# Editing a nanobody against TATA-box binding protein

The target is TATA-box binding protein: MRIREPKTTALIFVSGKMVVTGAKSEEQSKLAARKYARIIQKLGFPARFNEFKIQNIVGSCDVKFPIRLEGLACAHGHFSSYEPELFPGLIYRMVKPKIVLLIFVSGKIVLTGAKVREEIYQAFENIYPVLTDFRKT

The starting nanobody, numbered sequentially like the target, is: QVQLAETGGGLVQPGGARTLSCAASESDIRFPFMGWYRQAPGKPRELVAEIANNGRTSYGDSLKGRFTISRDNAANTVNLQMNNLAPEDTALYYCNAFRVVGMSPFPYWGQGTQVTVSS

In silico complex, binder last:
Amino acid sequence: MRIREPKTTALIFVSGKMVVTGAKSEEQSKLAARKYARIIQKLGFPARFNEFKIQNIVGSCDVKFPIRLEGLACAHGHFSSYEPELFPGLIYRMVKPKIVLLIFVSGKIVLTGAKVREEIYQAFENIYPVLTDFRKT
Amino acid sequence: QVQLAETGGGLVQPGGARTLSCAASESDIRFPFMGWYRQAPGKPRELVAEIANNGRTSYGDSLKGRFTISRDNAANTVNLQMNNLAPEDTALYYCNAFRVVGMSPFPYWGQGTQVTVSS
Repeated sequence: MRIREPKTTALIFVSGKMVVTGAKSEEQSKLAARKYARIIQKLGFPARFNEFKIQNIVGSCDVKFPIRLEGLACAHGHFSSYEPELFPGLIYRMVKPKIVLLIFVSGKIVLTGAKVREEIYQAFENIYPVLTDFRKT
Repeated sequence: QVQLAETGGGLVQPGGARTLSCAASESDIRFPFMGWYRQAPGKPRELVAEIANNGRTSYGDSLKGRFTISRDNAANTVNLQMNNLAPEDTALYYCNAFRVVGMSPFPYWGQGTQVTVSS
């Protein structure tokens, strides 16, 4: 489920819990969660906005060069899962900081699992040398 | 909805062994990573072991050699063989599975199974 303003996606679970992603701020995330709850109410379900918590901070960037994902996965195998038939990106689980990175051939990077924004920046600084080592060209 | 069911906990004497097992309810979902975490009373949850769907493993500090993780991708199960258990291994052990939904990583957790090492 998606809305345009703020641009977000909702993941809805059988338990009735909802996770909102893609917001650019805490306030936009809260606004989006309320919009999703009202949509569910209009569909006839007994929904209400009871509790809002920041569960996850997500960053994204583009390093502007392609990446040899198979080589990266081989060299950093303990951190990496690359199964393109399941997911087109390489899943990198960084330990310090504890951040999950999604790394794509195009050079686009998604960083997630952070509780504070500094962890996103630190994870990028840590991964950037690795990305340059596996530049495709 | 993915649910994780742990089995194999219980009371163990020091120096003993125990195998924990975890099964995911959705057999048609593949998880890039599955693993085990533990939490002793008053301590943060810590990594015990994890295993990628290609079989590569990672272990918490000092646990490699005593603990061995394995997985069956077709059955969506993950096992933890624990040997030479000591009182400091007493904890609630959680199964963990991880996948990407859309562009977001999403961890799944079991309810936990207690392992108690005492004489």

None of these binders was made or tested; structures and binding outcomes alike are computed predictions.

## The binder's three loops

Round 1 applies P32->E + S58->E + P105->N, in CDR1, CDR2 and CDR3 respectively, to the template, meaning the best design so far. For now that is the starting nanobody, whose placement on the target is too uncertain to assign contacts. Is this version predicted to be a better binder?

No, it is predicted to be a poorer one. Its placement is also uncertain, so contacts cannot explain the loss.

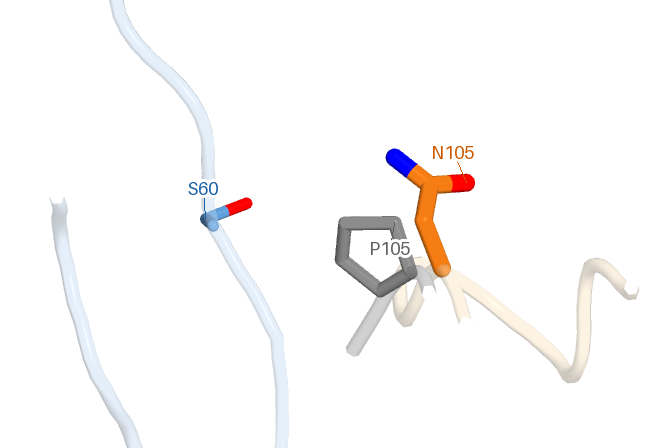
P105->N near the target's S60, with the old binder laid onto the new pose; old side chains are gray, new ones orange and target residues blue. The close-ups each come from a single predicted structure, whose polar contacts are dashed; the description keeps to bonds found in a majority of the models.

Round 2 makes T57->R + S58->I + F106->Y, in CDR2 and CDR3, again at positions with no known partners. Would this variant be expected to bind less well than the template?

Yes, less well, by prediction. No reliable binding arrangement emerges to show why.

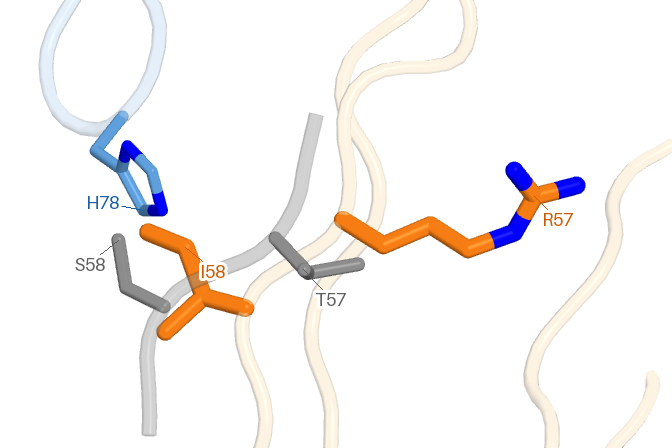
S58->I + T57->R beside the target's H78.

Round 3 makes N53->S + M103->L, in CDR2 and CDR3, where the old contacts are likewise unknown. Is weaker binding predicted?

No, the prediction is better binding, and this becomes the template. The binder now has a well-defined placement. Its S53 hydrogen-bonds to the target's S81 and E83, and its L103 makes a backbone hydrogen bond to the target's T112. A short hydroxyl side chain plausibly suits that polar loop, though either edit could be responsible.

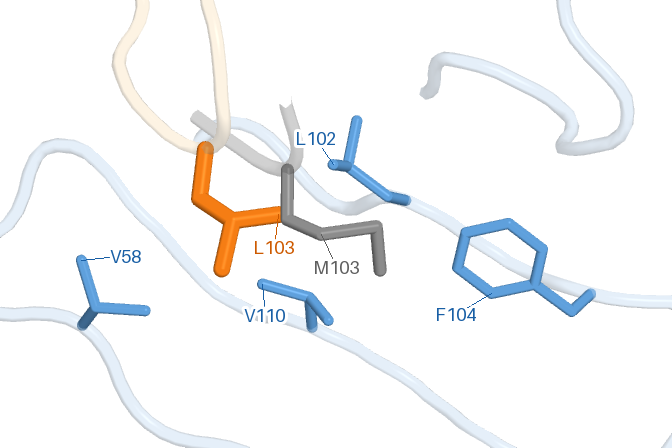
M103->L with the target's V58, L102, F104 and V110.

## CDR2 and CDR3 against the target's loop and strands

Round 4 makes S58->H + F98->L. The binder's S58 grazes the target's H78, while its F98 rests on the target's R93 and V100. How does predicted binding change?

It is computed to erode sharply, and the placement becomes uncertain. Losing the aromatic ring may matter in this setting, but the two edits cannot be separated.

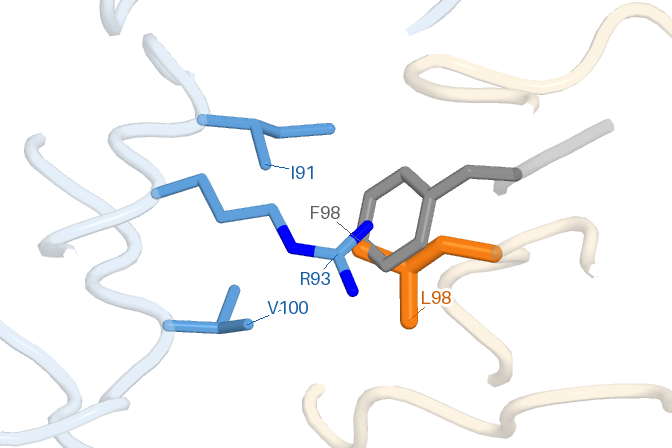
F98->L with the target's I91, R93 and V100.

Round 5 makes T57->A + P105->V + P107->E. The binder's T57 has a backbone hydrogen bond to the target's H78, P105 lies against the target's V100, T112 and G113, and P107 has no lasting partner. Is this version modelled as a better binder?

No, it is predicted to be far poorer, with no dependable placement. Replacing two prolines together might loosen CDR3, but no contacts are available to confirm this.

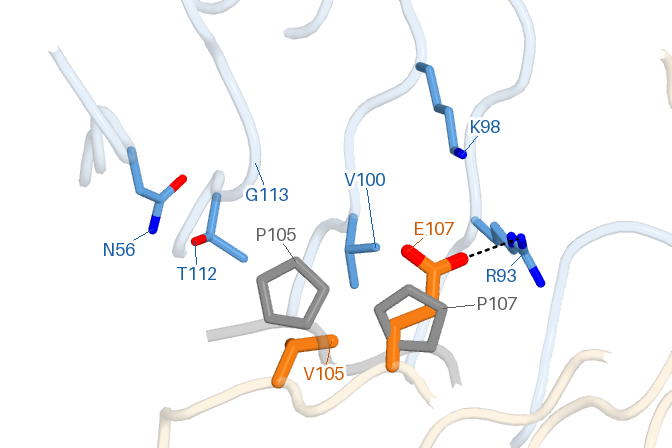
P105->V + P107->E with the target's N56, R93, K98, V100, T112 and G113.

Round 6 makes R56->W + S58->T + V100->W. The binder's R56 lies along the target's C74 and G77, hydrogen-bonding to the C74 backbone. Its S58 brushes the target's H78, and its V100 sits against the target's I91 and L102. Would this variant be expected to bind less well?

Yes, much less well in the model, which can no longer place it reliably. Tryptophan probably cannot reproduce arginine's flexible reach, and may be too large for the valine's site.

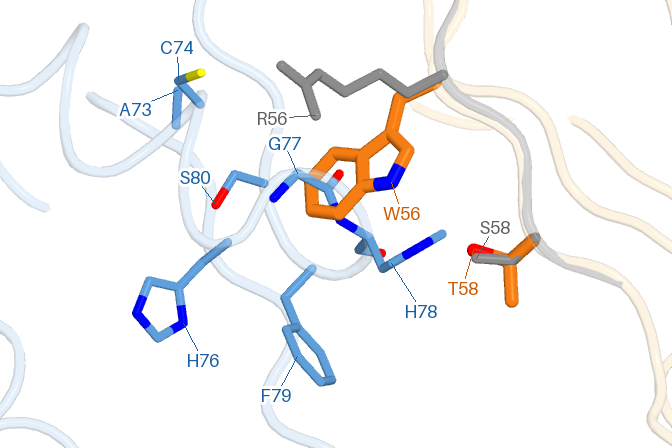
R56->W + S58->T, laid onto the template's pose, with the target's A73, C74 and H76 through S80.

Round 7 makes F98->G + L103->R. The binder's F98 leans on the target's R93 and V100, and L103 has its backbone hydrogen bond to the target's T112. Is weaker binding expected?

Yes, far weaker binding is predicted, and the placement is unresolved. Glycine removes a packing side chain while arginine brings charge toward largely nonpolar strands; either could hurt.

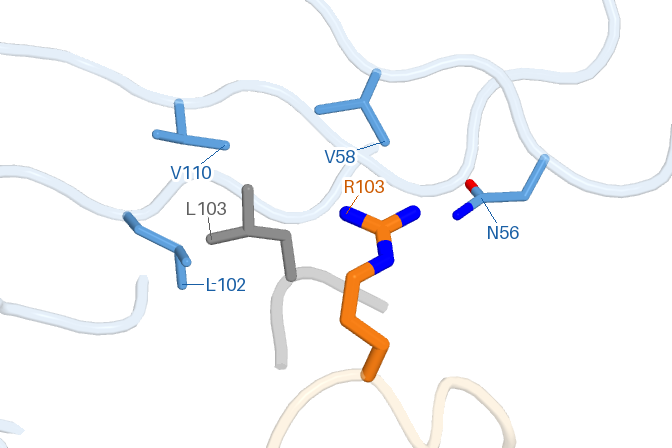
L103->R, laid onto the template's pose, with the target's N56, V58, L102 and V110.

Round 8 makes T57->A + S58->H + P105->V. The binder's T57 has its backbone hydrogen bond to the target's H78, which S58 only skims, and P105 meets the target's V100, T112 and G113. How does predicted binding change?

It is computed to rise greatly, giving a new template. The binder's H58 hydrogen-bonds to the target's H78 backbone and nestles against F79 and V95. The binder's A57 only brushes H78, and its V105 keeps contact with the target's V100 and T112. Elsewhere, the binder's Y37 gains hydrogen bonds to the target's R93 and K98, and its E50 settles against R93. Binder F33 loses target S81, binder F98 loses target R93, and the L103 backbone bond goes.

Histidine seems to suit position 58 by both filling space and hydrogen-bonding. Yet all three edits appeared in losing rounds (4 and 5), so the combination earns the credit.

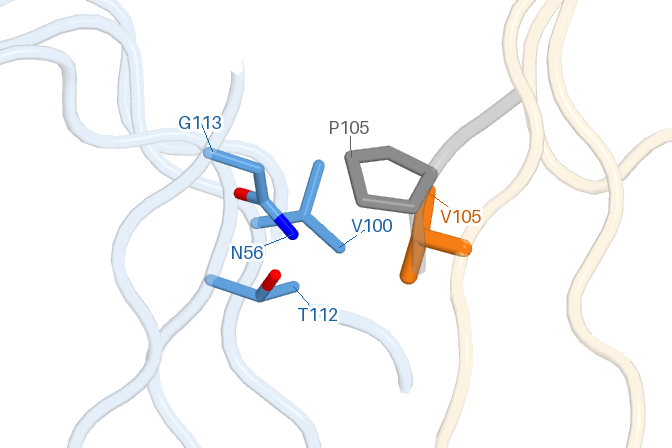
P105->V with the target's N56, V100, T112 and G113.

Round 9 makes R56->A + A57->K + L103->R. The binder's R56 bonds to the target's C74 backbone and lies along G77 and H78, with A57 just reaching H78. Its L103 sits on the target's L102, F104 and V110. Is this version expected to be a better binder?

No, it is predicted to be far poorer, and it docks differently. The binder's A56 and K57 merely graze the target's K108. Its R103 meets the target's K98 and V100, close to the positive charges of both K98 and R93. Lost anchoring and charge repulsion are plausible causes.

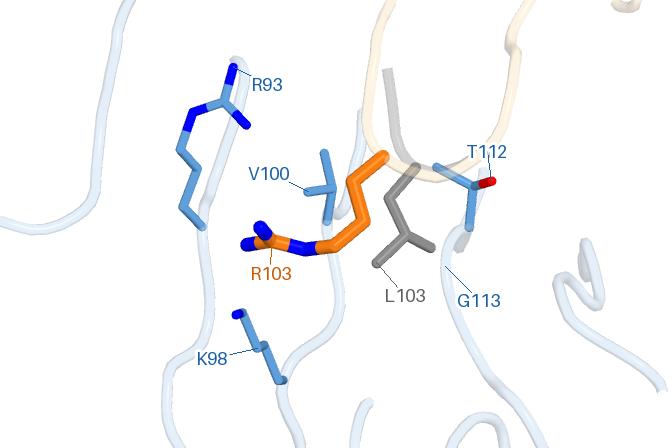
L103->R, with the old binder laid onto the new pose, beside the target's R93, K98, V100, T112 and G113.

## Around the target's E83, I91 and R93

Round 10 makes E50->G + S53->T, both in CDR2. The binder's E50 lies against the target's R93 in a salt bridge, and S53 hydrogen-bonds to the target's S81 and E83. Would this variant be expected to bind less well?

Yes, far less well by prediction, with no trustworthy placement. Glycine cannot form the salt bridge, and threonine's extra methyl may crowd the serine's site.

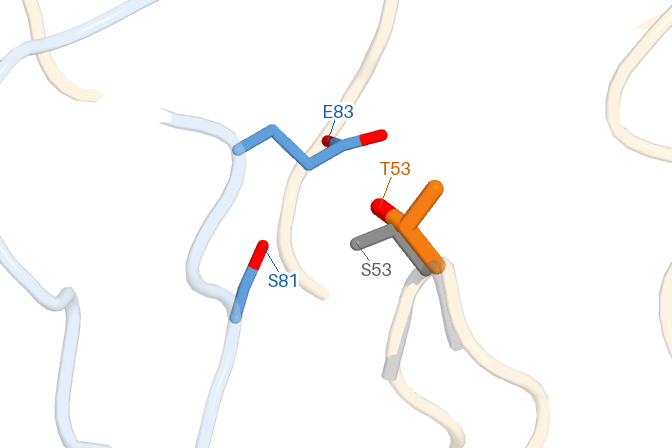
S53->T, laid onto the template's pose, with the target's S81 and E83.

Round 11 makes R30->I + F33->Q + S53->Q. In the binder's CDR1, R30 touches the target's L86 and forms a salt bridge with E83, while F33 covers the target's F79, S80 and R93. Binder S53 bonds to target S81 and E83. Is weaker binding predicted?

Yes, weaker binding is predicted, in a different orientation. The binder's I30 now meets the target's G22, Q33 skims the target's F104 and K108, and Q53 has no stable partner. Giving up a charge pair, a ring and a short hydroxyl together probably undermines the original fit.

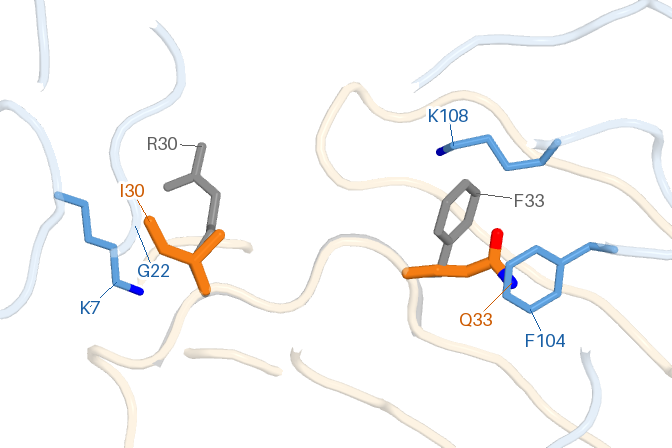
F33->Q + R30->I, with the old binder laid onto the new pose, beside the target's K7, G22, F104 and K108.

Round 12 makes P32->A + G102->I. The binder's P32 rests on the target's I91, and its G102, in CDR3, lightly touches the target's F87. How does predicted binding change?

It is computed to erode severely, leaving the placement in doubt. Alanine lacks proline's rigidity and packing surface, and position 102 may need glycine's small size or backbone freedom.

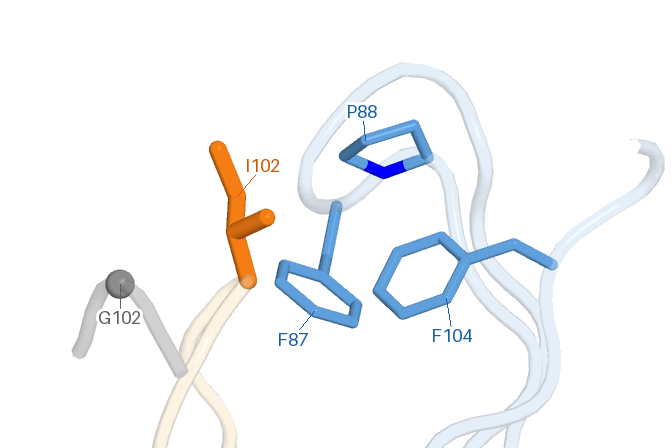
G102->I, laid onto the template's pose, with the target's F87, P88 and F104.

Round 13 makes D28->L + F98->L + P107->E. The binder's D28 and P107 have no persistent target contacts, while F98 sits against the target's I91 and V100. Is this version modelled as a better binder?

Yes, it is predicted to be better, and it becomes the template. The binder's E107 forms salt bridges with the target's R93 and K98, L98 just brushes the target's R93 and V100, and L28 remains without a partner. Binder F33 gains contact with target S81 and I91. Binder R30 loses its E83 salt bridge and L86 contact, and Y37 loses its hydrogen bond to R93.

Pairing an acid with two basic residues is the likeliest benefit, though it is not isolated. P107->E and F98->L each featured in an earlier loss, so their value appears to depend on the surrounding sequence.

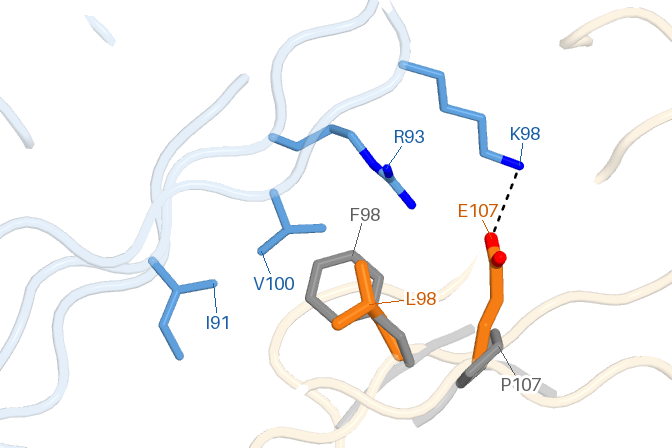
F98->L + P107->E with the target's I91, R93, K98 and V100.

Round 14 makes S53->P + G102->M + E107->L. The binder's S53 bonds to the target's S81, G102 skims the target's F87 and L102, and E107 pairs with the target's R93 and K98. Would this variant be predicted to bind less well?

Yes, it is expected to bind much less well, and it has no clear placement. Losing a hydroxyl, losing a charge and filling the glycine position could each contribute.

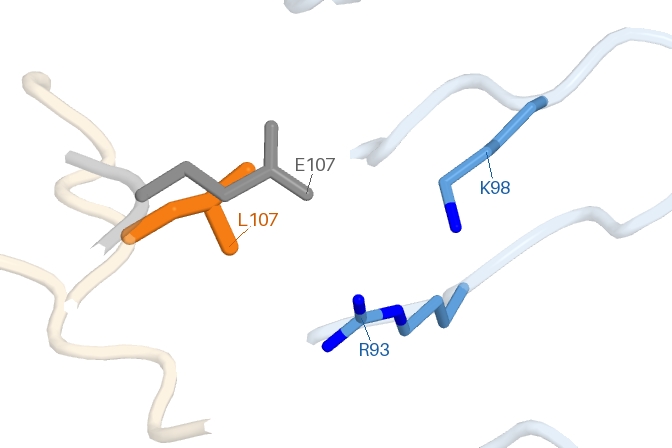
E107->L with the target's R93 and K98.

## The nonpolar patch and the target's C74 to F79

Round 15 makes I29->P + V100->D. The binder's I29 lies on the target's L86, and its V100 tucks against the target's F87, I91 and L102. Is weaker binding expected?

Yes, far weaker binding is predicted, with an unreliable placement. Burying aspartate among nonpolar side chains is probably costly, and proline may distort CDR1.

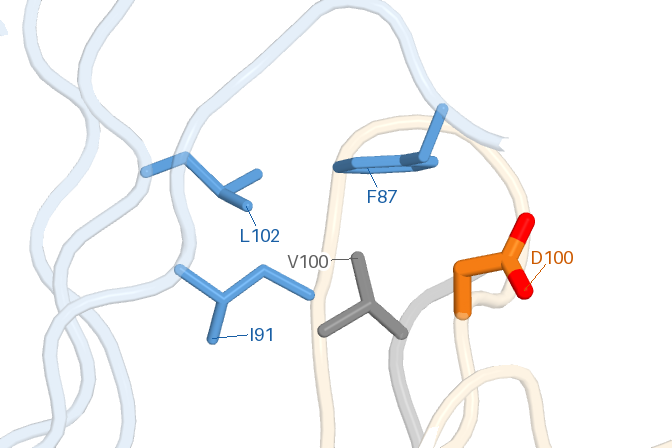
V100->D with the target's F87, I91 and L102.

Round 16 makes R56->G + H58->R. The binder's R56 runs along the target's G77 and H78, hydrogen-bonding to H78 and the C74 backbone. Its H58 bonds to the target's H78 backbone and contacts F79, R93 and V95. How does predicted binding change?

It is computed to erode. The binder's G56 scarcely reaches the target's G77 and H78, while R58 keeps the target's F79 but brings positive charge near R93. Binder L98 gains packing with R93, but Y37 loses its hold on the target's K98, and D61 loses its salt bridge to the target's K96. Missing hydrogen bonds and repulsion likely share the blame.

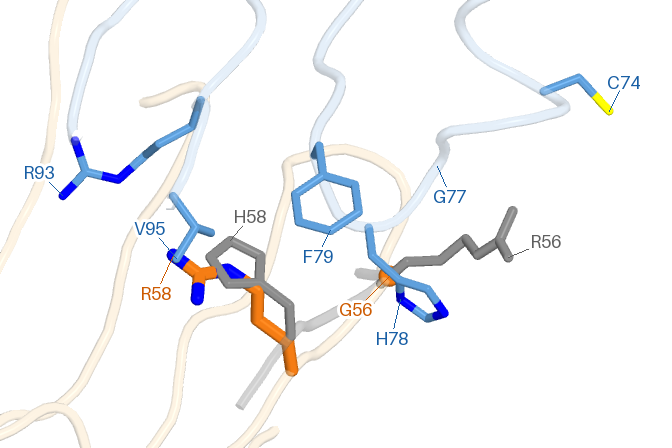
H58->R + R56->G with the target's C74, G77, H78, F79, R93 and V95.

Round 17 makes A52->H + R56->L + G102->V. The binder's A52 brushes the target's G77 and S80, R56 grips the target's C74, G77 and H78, and G102 grazes the target's F87 and L102. Is this version expected to be a better binder?

No, it is predicted to be far poorer. The binder's H52 meets the target's H78 and bonds to the S80 backbone, but L56 retains only the target's G77, and V102 just skims the target's F87. Binder Y37 and N96 gain hydrogen bonds to target R93. Lost are the Y37 bond to target K98, the E50 packing on R93 and the S53 bond to target S81. The new bonds apparently cannot make up for those displaced.

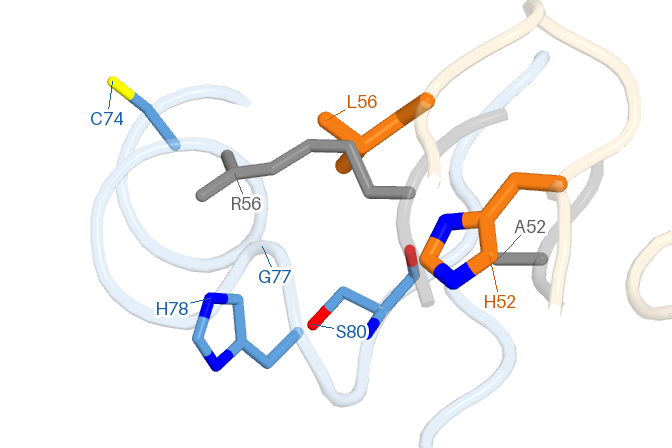
R56->L + A52->H with the target's C74, G77, H78 and S80.

Round 18 makes R56->Y + V100->M + G102->Y. The binder's R56 holds the target's C74, G77 and H78, its V100 fits against the target's F87, I91 and L102, and G102 lightly meets F87 and L102. Would this variant be expected to bind less well?

Yes, much less well in the prediction, which finds no convincing placement. Tyrosine probably cannot replace arginine's hydrogen bonds, and the larger CDR3 residues may crowd the nonpolar patch.

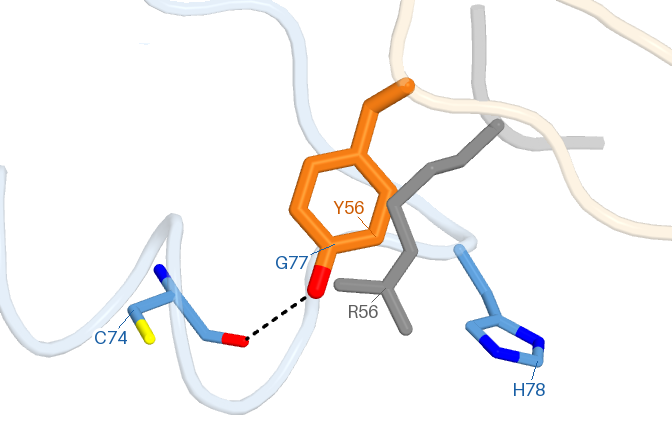
R56->Y with the target's C74, G77 and H78.

## What the target wants from a binder

The best design comes from round 13 and carries D28->L + N53->S + T57->A + S58->H + F98->L + M103->L + P105->V + P107->E. It is predicted to bind far better than the start, with a confidently modelled interface.

Its sequence is: QVQLAETGGGLVQPGGARTLSCAASESLIRFPFMGWYRQAPGKPRELVAEIASNGRAHYGDSLKGRFTISRDNAANTVNLQMNNLAPEDTALYYCNALRVVGLSVFEYWGQGTQVTVSS

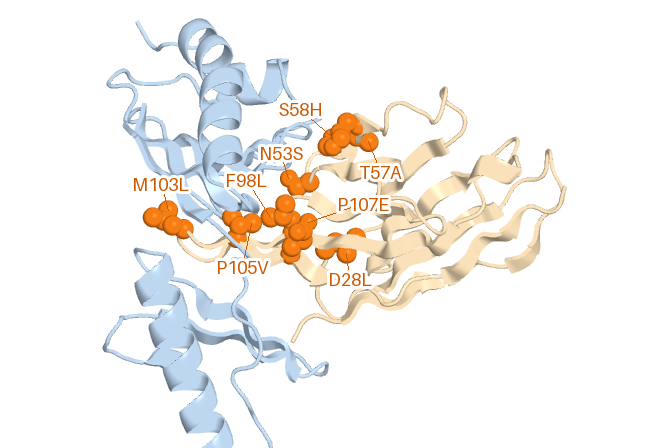
The final complex, with the target pale blue, the binder pale orange and side chains that differ from the start as orange spheres.

Along the target's C74 to S81, the predictions favor hydrogen bonding from CDR2: a long arginine at binder position 56, histidine at 58 and a small serine at 53, supported by N54 and the A57 backbone. The binder's aromatic F33 spans the target's F79 to S81, I91 and R93.

On the target's nonpolar surface, they favor modest hydrophobic side chains. Binder I29 meets target L86, and P32 meets I91. Binder V100 covers target F87, I91 and L102; L103 covers L102, F104 and V110; and V105 covers target V100 and T112.

At the target's basic R93, K96 and K98, they favor acids at binder positions 50, 61 and 107, with the framework's Y37 hydrogen-bonding to K98.

They disfavor positive charge near the target's R93 and K98, charge at binder position 103, charge or extra bulk at 100, and replacement of the binder's S53, R56 or G102. Every round combines edits, so these preferences are inferences, and an edit that loses in one combination may be worth retrying in another.